# Shaping a minibinder for the nucleoid-associated protein DDZ11_07080

The target is the nucleoid-associated protein DDZ11_07080 from Lentisphaerota, or possibly one domain of it. The site is a largely helical surface rich in methionine and leucine, bordered by a short loop and by another loop near the C-terminus.

Target sequence: MSMFGSLGEMANLMKNFGQIQNNMKKMQQELASVEVRGTSYSNIAEVVMSGDMIVKSVKIDPAALAVQNRELVENAVKEAIASALQQVKMEGAKRLSDATGGLNIPGLTPGA

Starting minibinder, 64 residues: SPREEAARAFVREAEARLEFLLRNGKITREQFEALREIVRAAARYADDIETAERLLDRLLEELQ

Folding the sequences together gives this model.
Amino acid sequence: MSMFGSLGEMANLMKNFGQIQNNMKKMQQELASVEVRGTSYSNIAEVVMSGDMIVKSVKIDPAALAVQNRELVENAVKEAIASALQQVKMEGAKRLSDATGGLNIPGLTPGA
Amino acid sequence: SPREEAARAFVREAEARLEFLLRNGKITREQFEALREIVRAAARYADDIETAERLLDRLLEELQ
């Protein structure tokens, strides 16, 4: 059976499903405590989001409100949310890969 | 949104597949619980659903 590309990783994974289960629980607890800060271009808006994708706060630069440009503010908030979501997905994907024994599946680990 | 619906469909279908394997003795309870958590996390954090499907398929292949 030479189909196992990394013999140690495969044997370790098969041997350690109880450990993977514990790793997954730990990962989820850690992600709930991780916070990321997404910002818009020009820092008009800031969104803080937890690793389990709960928005914790939204802040808008008062100067941006003073110019009475609703579209400017709405786009800034959208950008800040997108930035925060991208960071959370990257953080979660890395931890998921680590928790499952480091399987290198394209699209799960950045740069892998 | 179509992405959110695809993610929910993936989880529903993957969990049904895992329940079938458990009922038929192909995986243990411990393996089922771990795989179910992996499915849910993959739906949230993988780049796309195809990637989440590949992760699940690879893990099930390791259990052969």

All structures and binding outcomes here are computed predictions, and none has been measured in an experiment.

At the start, the binder's helix 2 runs from target Phe17 past Met24 to Met53. Helix 3 lies against target Met14, Leu96 and Leu103, while the binder's connecting loop meets target Gly107. Each step edits the running best, initially this design, and is compared with it.

## Helix 3 and the loop before it

What does L55W+L63K do in helix 3? The modelled interface deteriorates. Binder Leu55 nestles among target Leu96, Ile105 and Leu108, whereas Trp55 rests on Leu103. Binder Leu63 covers target Met14 and Phe17, whereas Lys63 meets Met10. The pose shifts, and hydrogen bonds to the backbone of target Pro106 and Gly107 disappear. The leucines, which stay, probably fit these nonpolar patches better, though the edits cannot be judged separately.

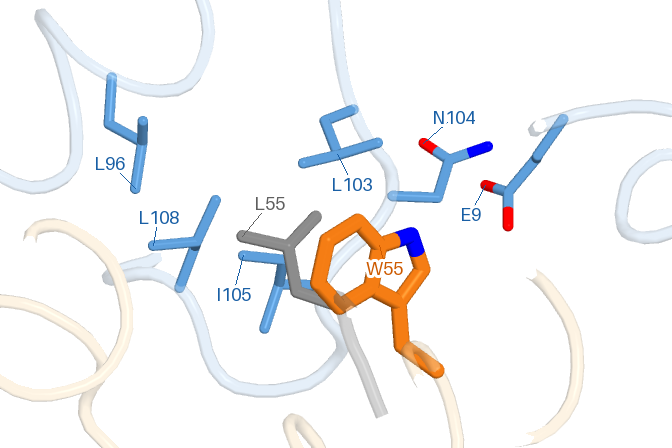
L55W is shown near target Leu96, Leu103, Ile105 and Leu108, with the old side chain gray, the new one orange and target residues blue. In every panel, a dashed line is a polar contact in that particular model; a bond that most other predictions lack is treated as absent in the text.

How does D47E+L55Q, in the loop and helix 3, fare? It is predicted to be strongly deleterious. Binder Asp47 makes a backbone-to-backbone hydrogen bond with target Gly107, and binder Leu55 fills a hydrophobic patch. The variant docks differently, with neither new residue keeping a consistent contact. Burying a polar glutamine may be costly, but the loop edit could also contribute.

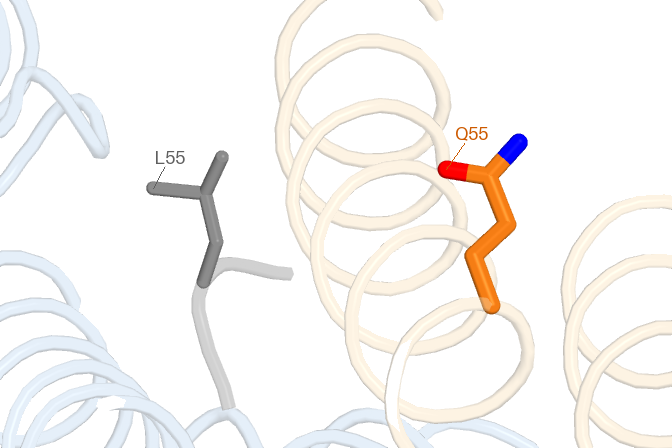
L55Q is shown with the old binder superimposed on the new pose and no target residue near enough to draw.

What follows from T51L+E62F, at opposite ends of helix 3? The variant is predicted to bind more weakly. Binder Thr51 hydrogen-bonds to the backbone of target Pro106 and lies against Gly107 and Leu108, while Leu51, lacking a hydroxyl, only grazes Leu108. Binder position 62 trades target Met10 and Met14 for Leu13. Binder Asp47 also loses target Gly107, so a looser hold on that loop is a plausible cause.

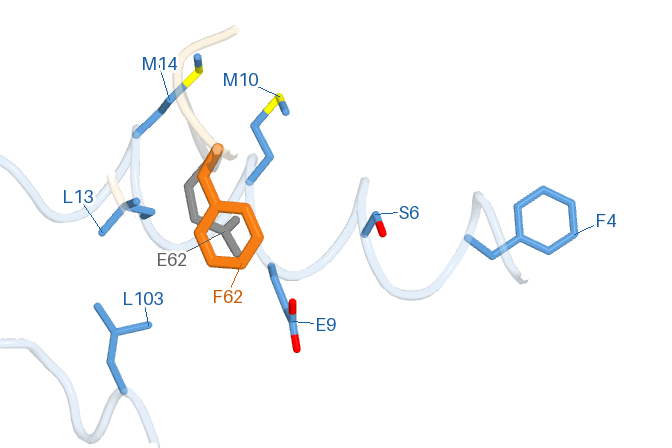
E62F appears with target residues including Met10, Leu13 and Met14.

## The target's helical face and flanking loops

What happens with R3D+A34N, in helices 1 and 2? The pair is computed to be highly unfavorable. Binder Arg3 sits near the like-charged target Lys89, so aspartate looks attractive on paper. Binder Ala34 fits closely against target Phe17 and Gln21, where asparagine may be too large and polar. No reliable pose emerges to test either idea.

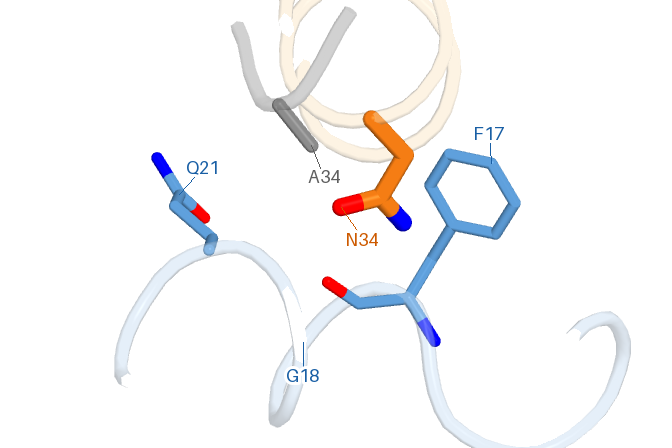
A34N is overlaid on the earlier pose, beside target Phe17, Gly18 and Gln21.

How does helix 2 respond to Q31Y+R44Y? The modelled interface deteriorates sharply. In the running best, binder Gln31 leans on target Phe17, and binder Arg44 hydrogen-bonds to the backbone of target Asp52. Rigid rings may fit poorly where flexible side chains did, but the variant's placement is too uncertain to tell.

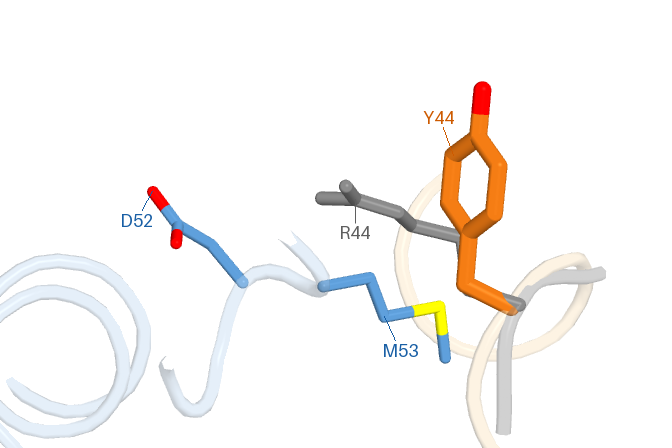
R44Y is drawn with target Asp52 and Met53.

Does E62D, a shorter acid in helix 3, make a difference? It is predicted to be neutral, and Glu62 stays. Binder Asp62 gives up the packing on target Met10 and Met14, while binder Ile38 picks up target Ile20 and binder Tyr45 picks up target Val88. Either the lost contacts matter little or the gains offset them.

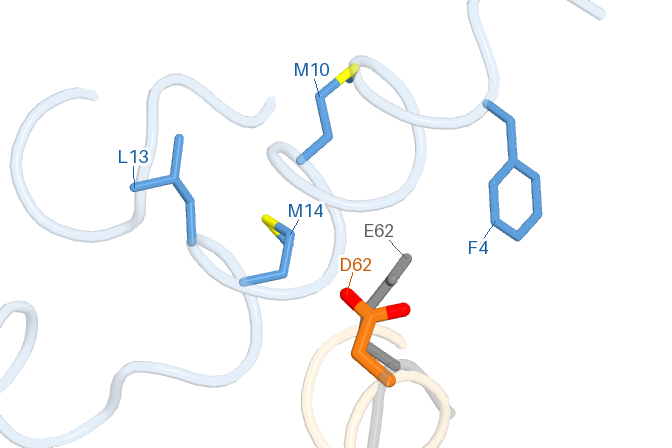
E62D is seen alongside target Phe4, Met10, Leu13 and Met14.

What comes of A46V+D47Q in the binder's loop? It is expected to reduce affinity greatly. Binder Ala46 only brushes target Lys89, Gly107 and Leu108, next to the backbone bond made by binder Asp47. The variant cannot be placed with confidence. Glutamine offers the same backbone atoms, so the pair may instead disturb the loop shape that presents them.

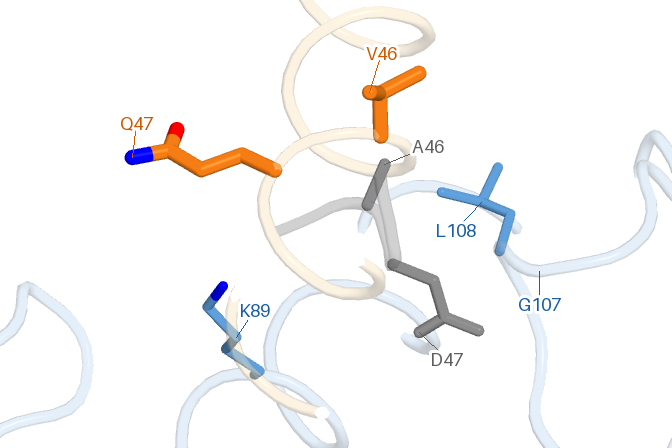
A46V+D47Q is superimposed on the earlier pose, near target Lys89, Gly107 and Leu108.

What if E33V+I38E moves a negative charge along helix 2? The result is predicted to be severely deleterious. Binder Glu33 hydrogen-bonds to target Gln21, and binder Ile38 sits against target Met24 and Thr100. The variant has no dependable pose, but a carboxylate in the largely nonpolar surroundings of position 38 is a likely liability.

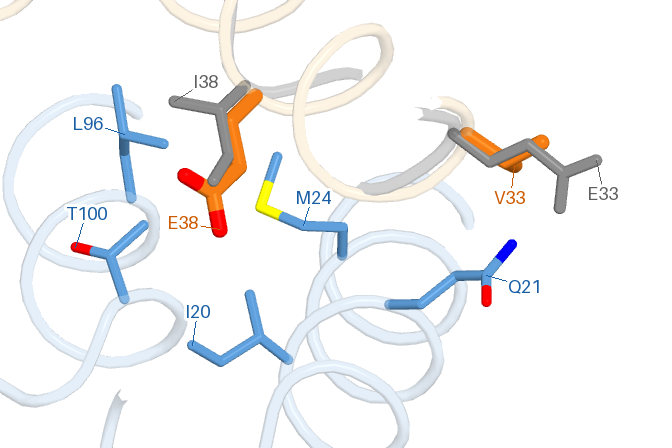
E33V+I38E is overlaid on the earlier pose, with target Ile20, Gln21, Met24, Leu96 and Thr100.

And E33D by itself? The modelled interface is essentially unchanged, so the edit is not carried forward. The shorter binder Asp33 loses the hydrogen bond to target Gln21 and scarcely reaches that residue. The bond therefore seems to be worth little, as is common where water can take a partner's place.

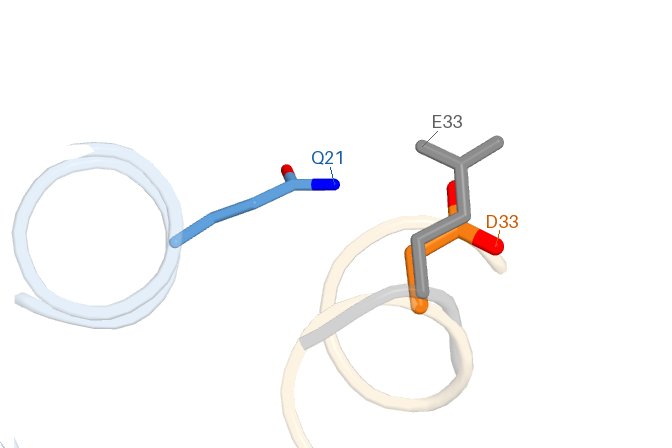
E33D is shown with target Gln21.

How does helix 3 take the bulky E62W? The edit is computed to be neutral and is left aside. Binder Trp62 keeps the glutamate's contact with target Met14 but not with Met10. Since both a small acid and a large ring are tolerated, this position appears to contribute little.

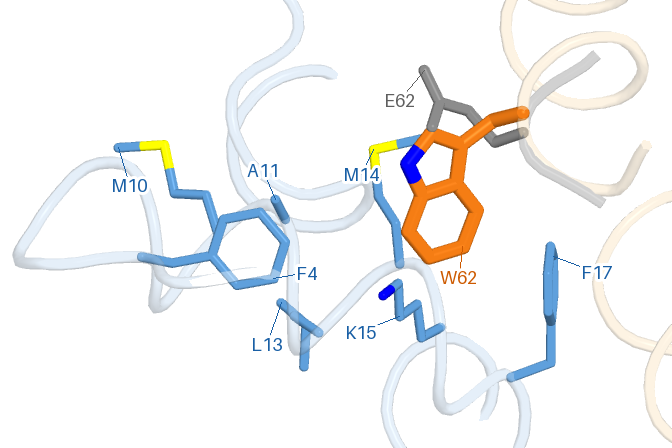
E62W appears among target residues including Met10, Met14 and Phe17.

What does A41F do in helix 2? It is expected to reduce affinity. Binder Ala41 touches target Leu96, and Phe41 adds target Met24, Met27, Gln28, Leu31 and Gly92. However, binder Asp47 lets go of target Gly107, and binder Glu33 now touches target Gln21 without a hydrogen bond. The ring may act as a wedge, gaining local packing at the expense of the wider fit.

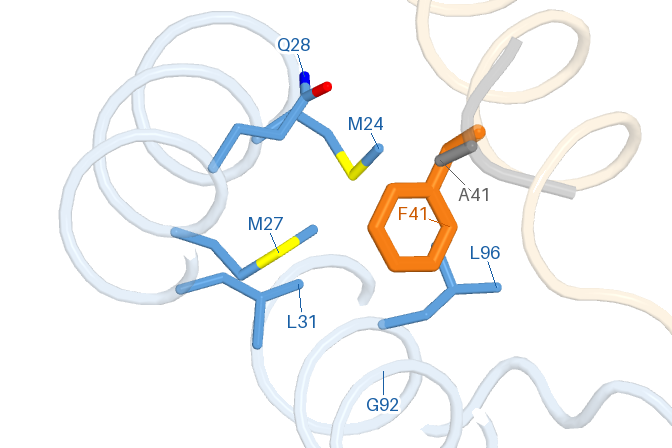
A41F is drawn with target Met24, Met27, Gln28, Leu31, Gly92 and Leu96.

Where the loop meets helix 3, what is the effect of D47R+T51I? The design is predicted to bind far more weakly. Binder Asp47 and Thr51 hydrogen-bond to the target backbone at Gly107 and Pro106, respectively. Isoleucine removes a hydroxyl and arginine reverses a charge. Either could upset this junction, and there is no trustworthy pose to distinguish them.

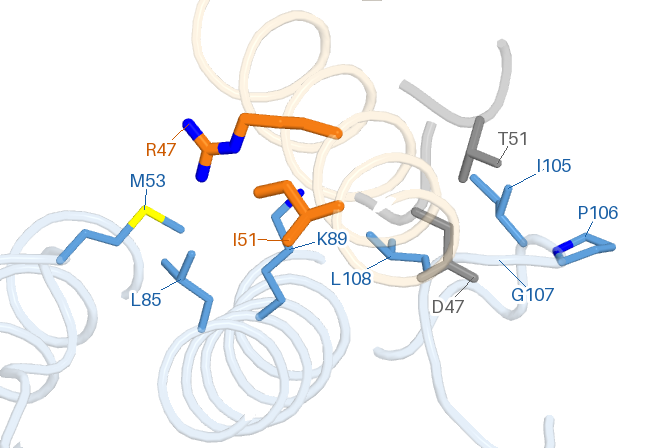
D47R+T51I is set on the earlier pose, near target residues including Lys89, Pro106, Gly107 and Leu108.

How does Y45N play out at the end of helix 2? This single edit is computed to be very unfavorable. Binder Tyr45 lies against target Leu31, Met53 and Gly92 and hydrogen-bonds to the backbone of Gly51. With asparagine, no convincing arrangement is found. Asparagine can form hydrogen bonds too, but presumably lacks the reach and nonpolar surface needed here.

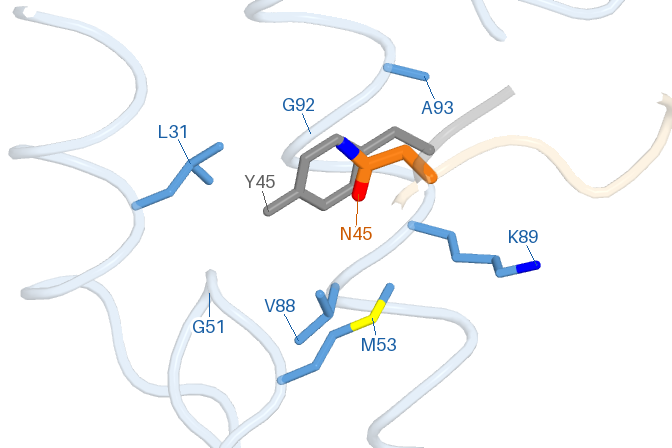
Y45N is overlaid on the earlier pose, amid target residues including Leu31, Gly51, Met53 and Gly92.

What about I38V, which trims one carbon from helix 2? The modelled interface improves, and this variant becomes the running best. Binder Val38 touches target Met24 and Thr100 just as isoleucine does, while binder Ala34 loses target Phe17. These contacts do not explain the gain, although a smaller hydrophobic group may let the helices settle more comfortably.

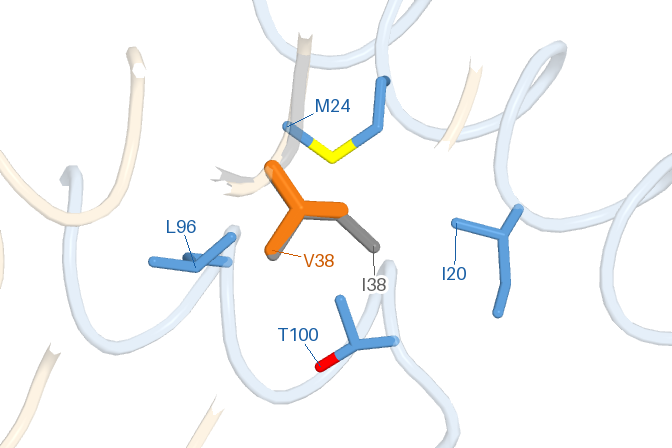
I38V is shown beside target Ile20, Met24, Leu96 and Thr100.

With Val38 in place, how does A41M+R44Q fare in helix 2? It is predicted to be deleterious and is dropped. Binder position 41 leaves target Leu96 for Met24, Met27 and Gln28. Binder position 44 exchanges its bond to the backbone of target Asp52 for packing against Met53, and binder Glu30 gains target Phe17 and Gly18. As with A41F, bulk at position 41 may be the trouble, though this step does not isolate it.

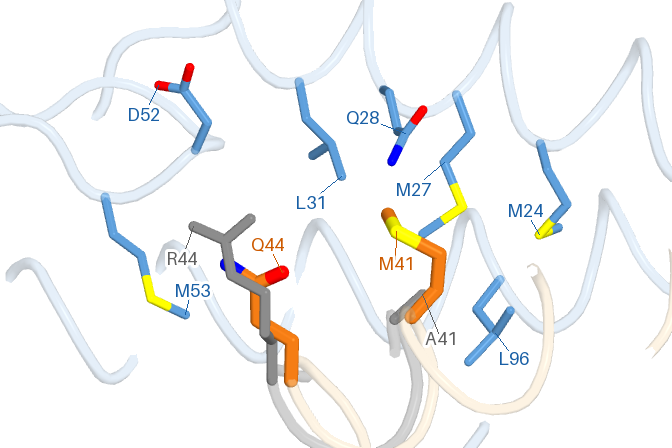
A41M+R44Q appears with target residues including Met24, Met27, Gln28, Asp52 and Met53.

What does E62D do in this background? It is again predicted to be neutral, leaving the running best as it is. Here binder Glu62 only skims target Leu13, while Asp62 settles against it. Binder Glu30 also gains packing and a backbone hydrogen bond at target Gly18, with no evident benefit.

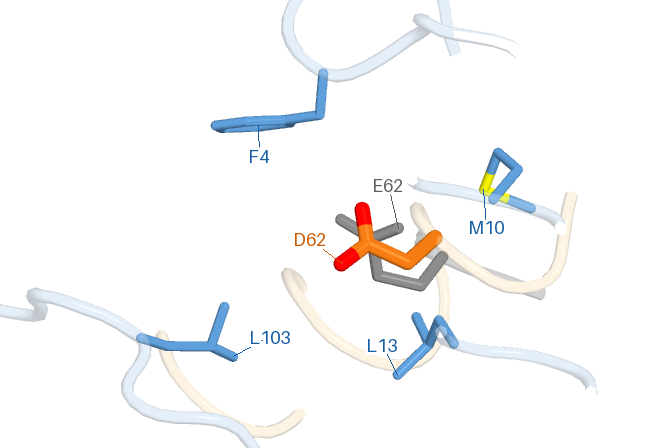
E62D is drawn near target Phe4, Met10, Leu13 and Leu103.

How does E37M+R44K affect helix 2? The pair is expected to enhance affinity, and both edits join Val38 in the running best. Binder Glu37 touches target Met24 and hydrogen-bonds to Gln28, whereas Met37 lies along target Met24 and Lys25. Binder Lys44 rests on target Met53 instead of bonding to Asp52. Binder Ala34 regains target Phe17, and binder Tyr45 adds target Met27. Flexible nonpolar packing may suit this methionine-rich surface, but neither edit can be credited alone.

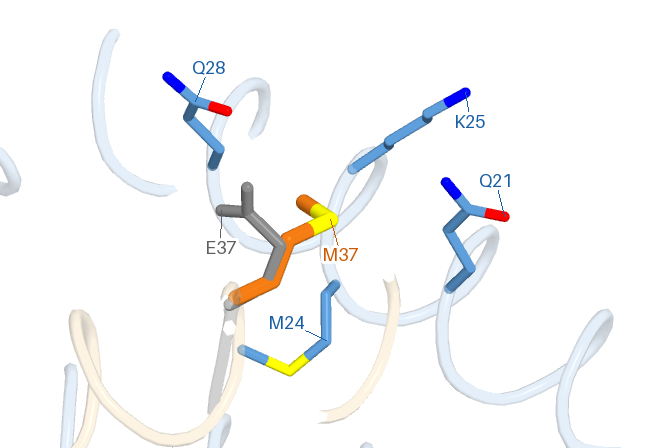
E37M is seen with target Gln21, Met24, Lys25 and Gln28.

## The rim of the interface

What happens when E30Q removes a charge early in helix 2? Predicted binding stays about the same, and Glu30 is retained. Binder Glu30 touches target Gly18 and hydrogen-bonds to its backbone, while Gln30 keeps only the packing. Binder Ala34 also loses target Phe17, suggesting that neither lost interaction is essential.

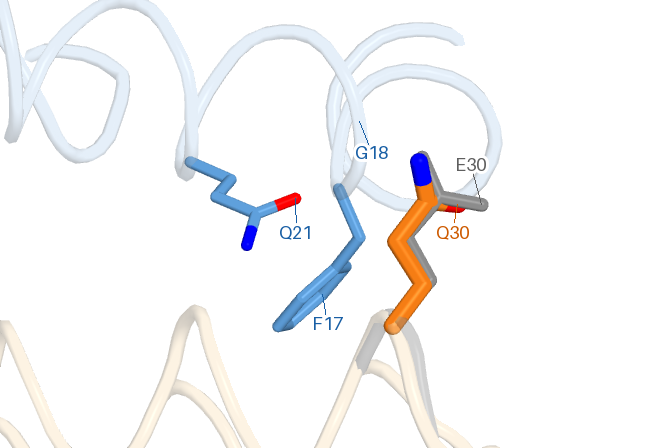
E30Q is shown next to target Phe17, Gly18 and Gln21.

And when E62K reverses a charge in helix 3? The edit is computed to be neutral and is not kept. Binder Glu62 now has only a glancing contact with target Met10, and Lys62 an equally faint one with target Leu103. So little engagement probably explains the indifference to charge.

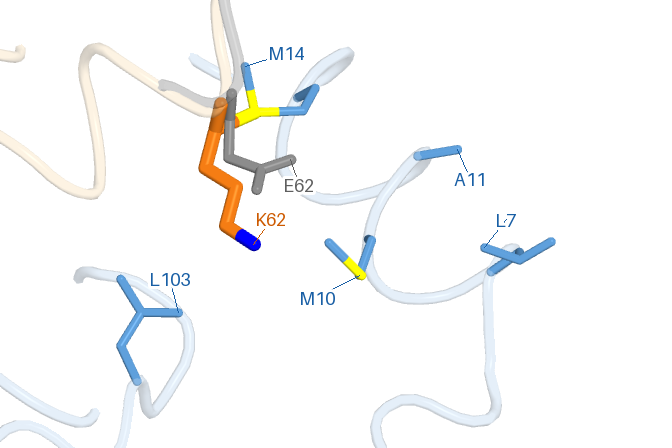
E62K appears with target Leu7, Met10, Ala11, Met14 and Leu103.

## The whole interface

The best design overall carries E37M+I38V+R44K, all in helix 2. It is predicted to bind far more tightly than the starting design, and its interface is modelled with confidence.

Final sequence: SPREEAARAFVREAEARLEFLLRNGKITREQFEALRMVVRAAAKYADDIETAERLLDRLLEELQ

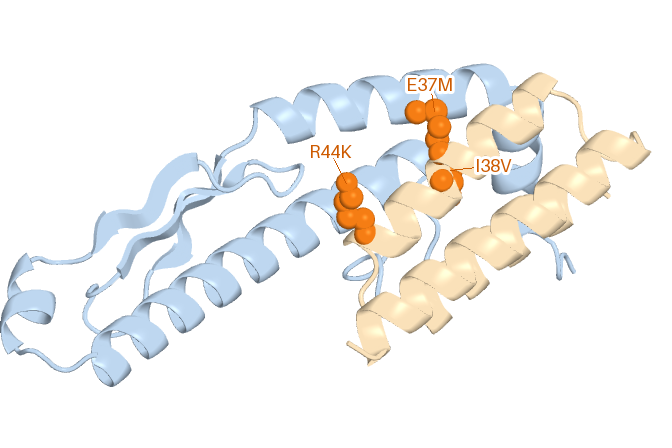
The final complex shows the target in pale blue and the binder in pale orange, with the side chains from E37M+I38V+R44K as orange spheres.

The predictions favor a binder whose helix 2 presents compact or flexible side chains to the target's helices. That means alanine at position 41 against target Leu96, valine over isoleucine at 38 against target Met24 and Thr100, and methionine at 37 together with lysine at 44. Binder Tyr45 is the clearest anchor, combining ring packing with a hydrogen bond to the backbone of target Gly51.

On the evidence of paired edits, the predictions also favor keeping binder Asp47 and Thr51 against the target backbone at Gly107 and Pro106, leucines at binder positions 55 and 63, and a small residue at 34. Binder position 62 accepts varied side chains, and positions 30 and 33 tolerate conservative edits.

The predictions disfavor bulk at binder position 41, a short polar replacement for Tyr45 and, less certainly, polar or charged groups at 34, 38 and 55. They also warn against added packing that costs the binder its hold on the target's C-terminal loop.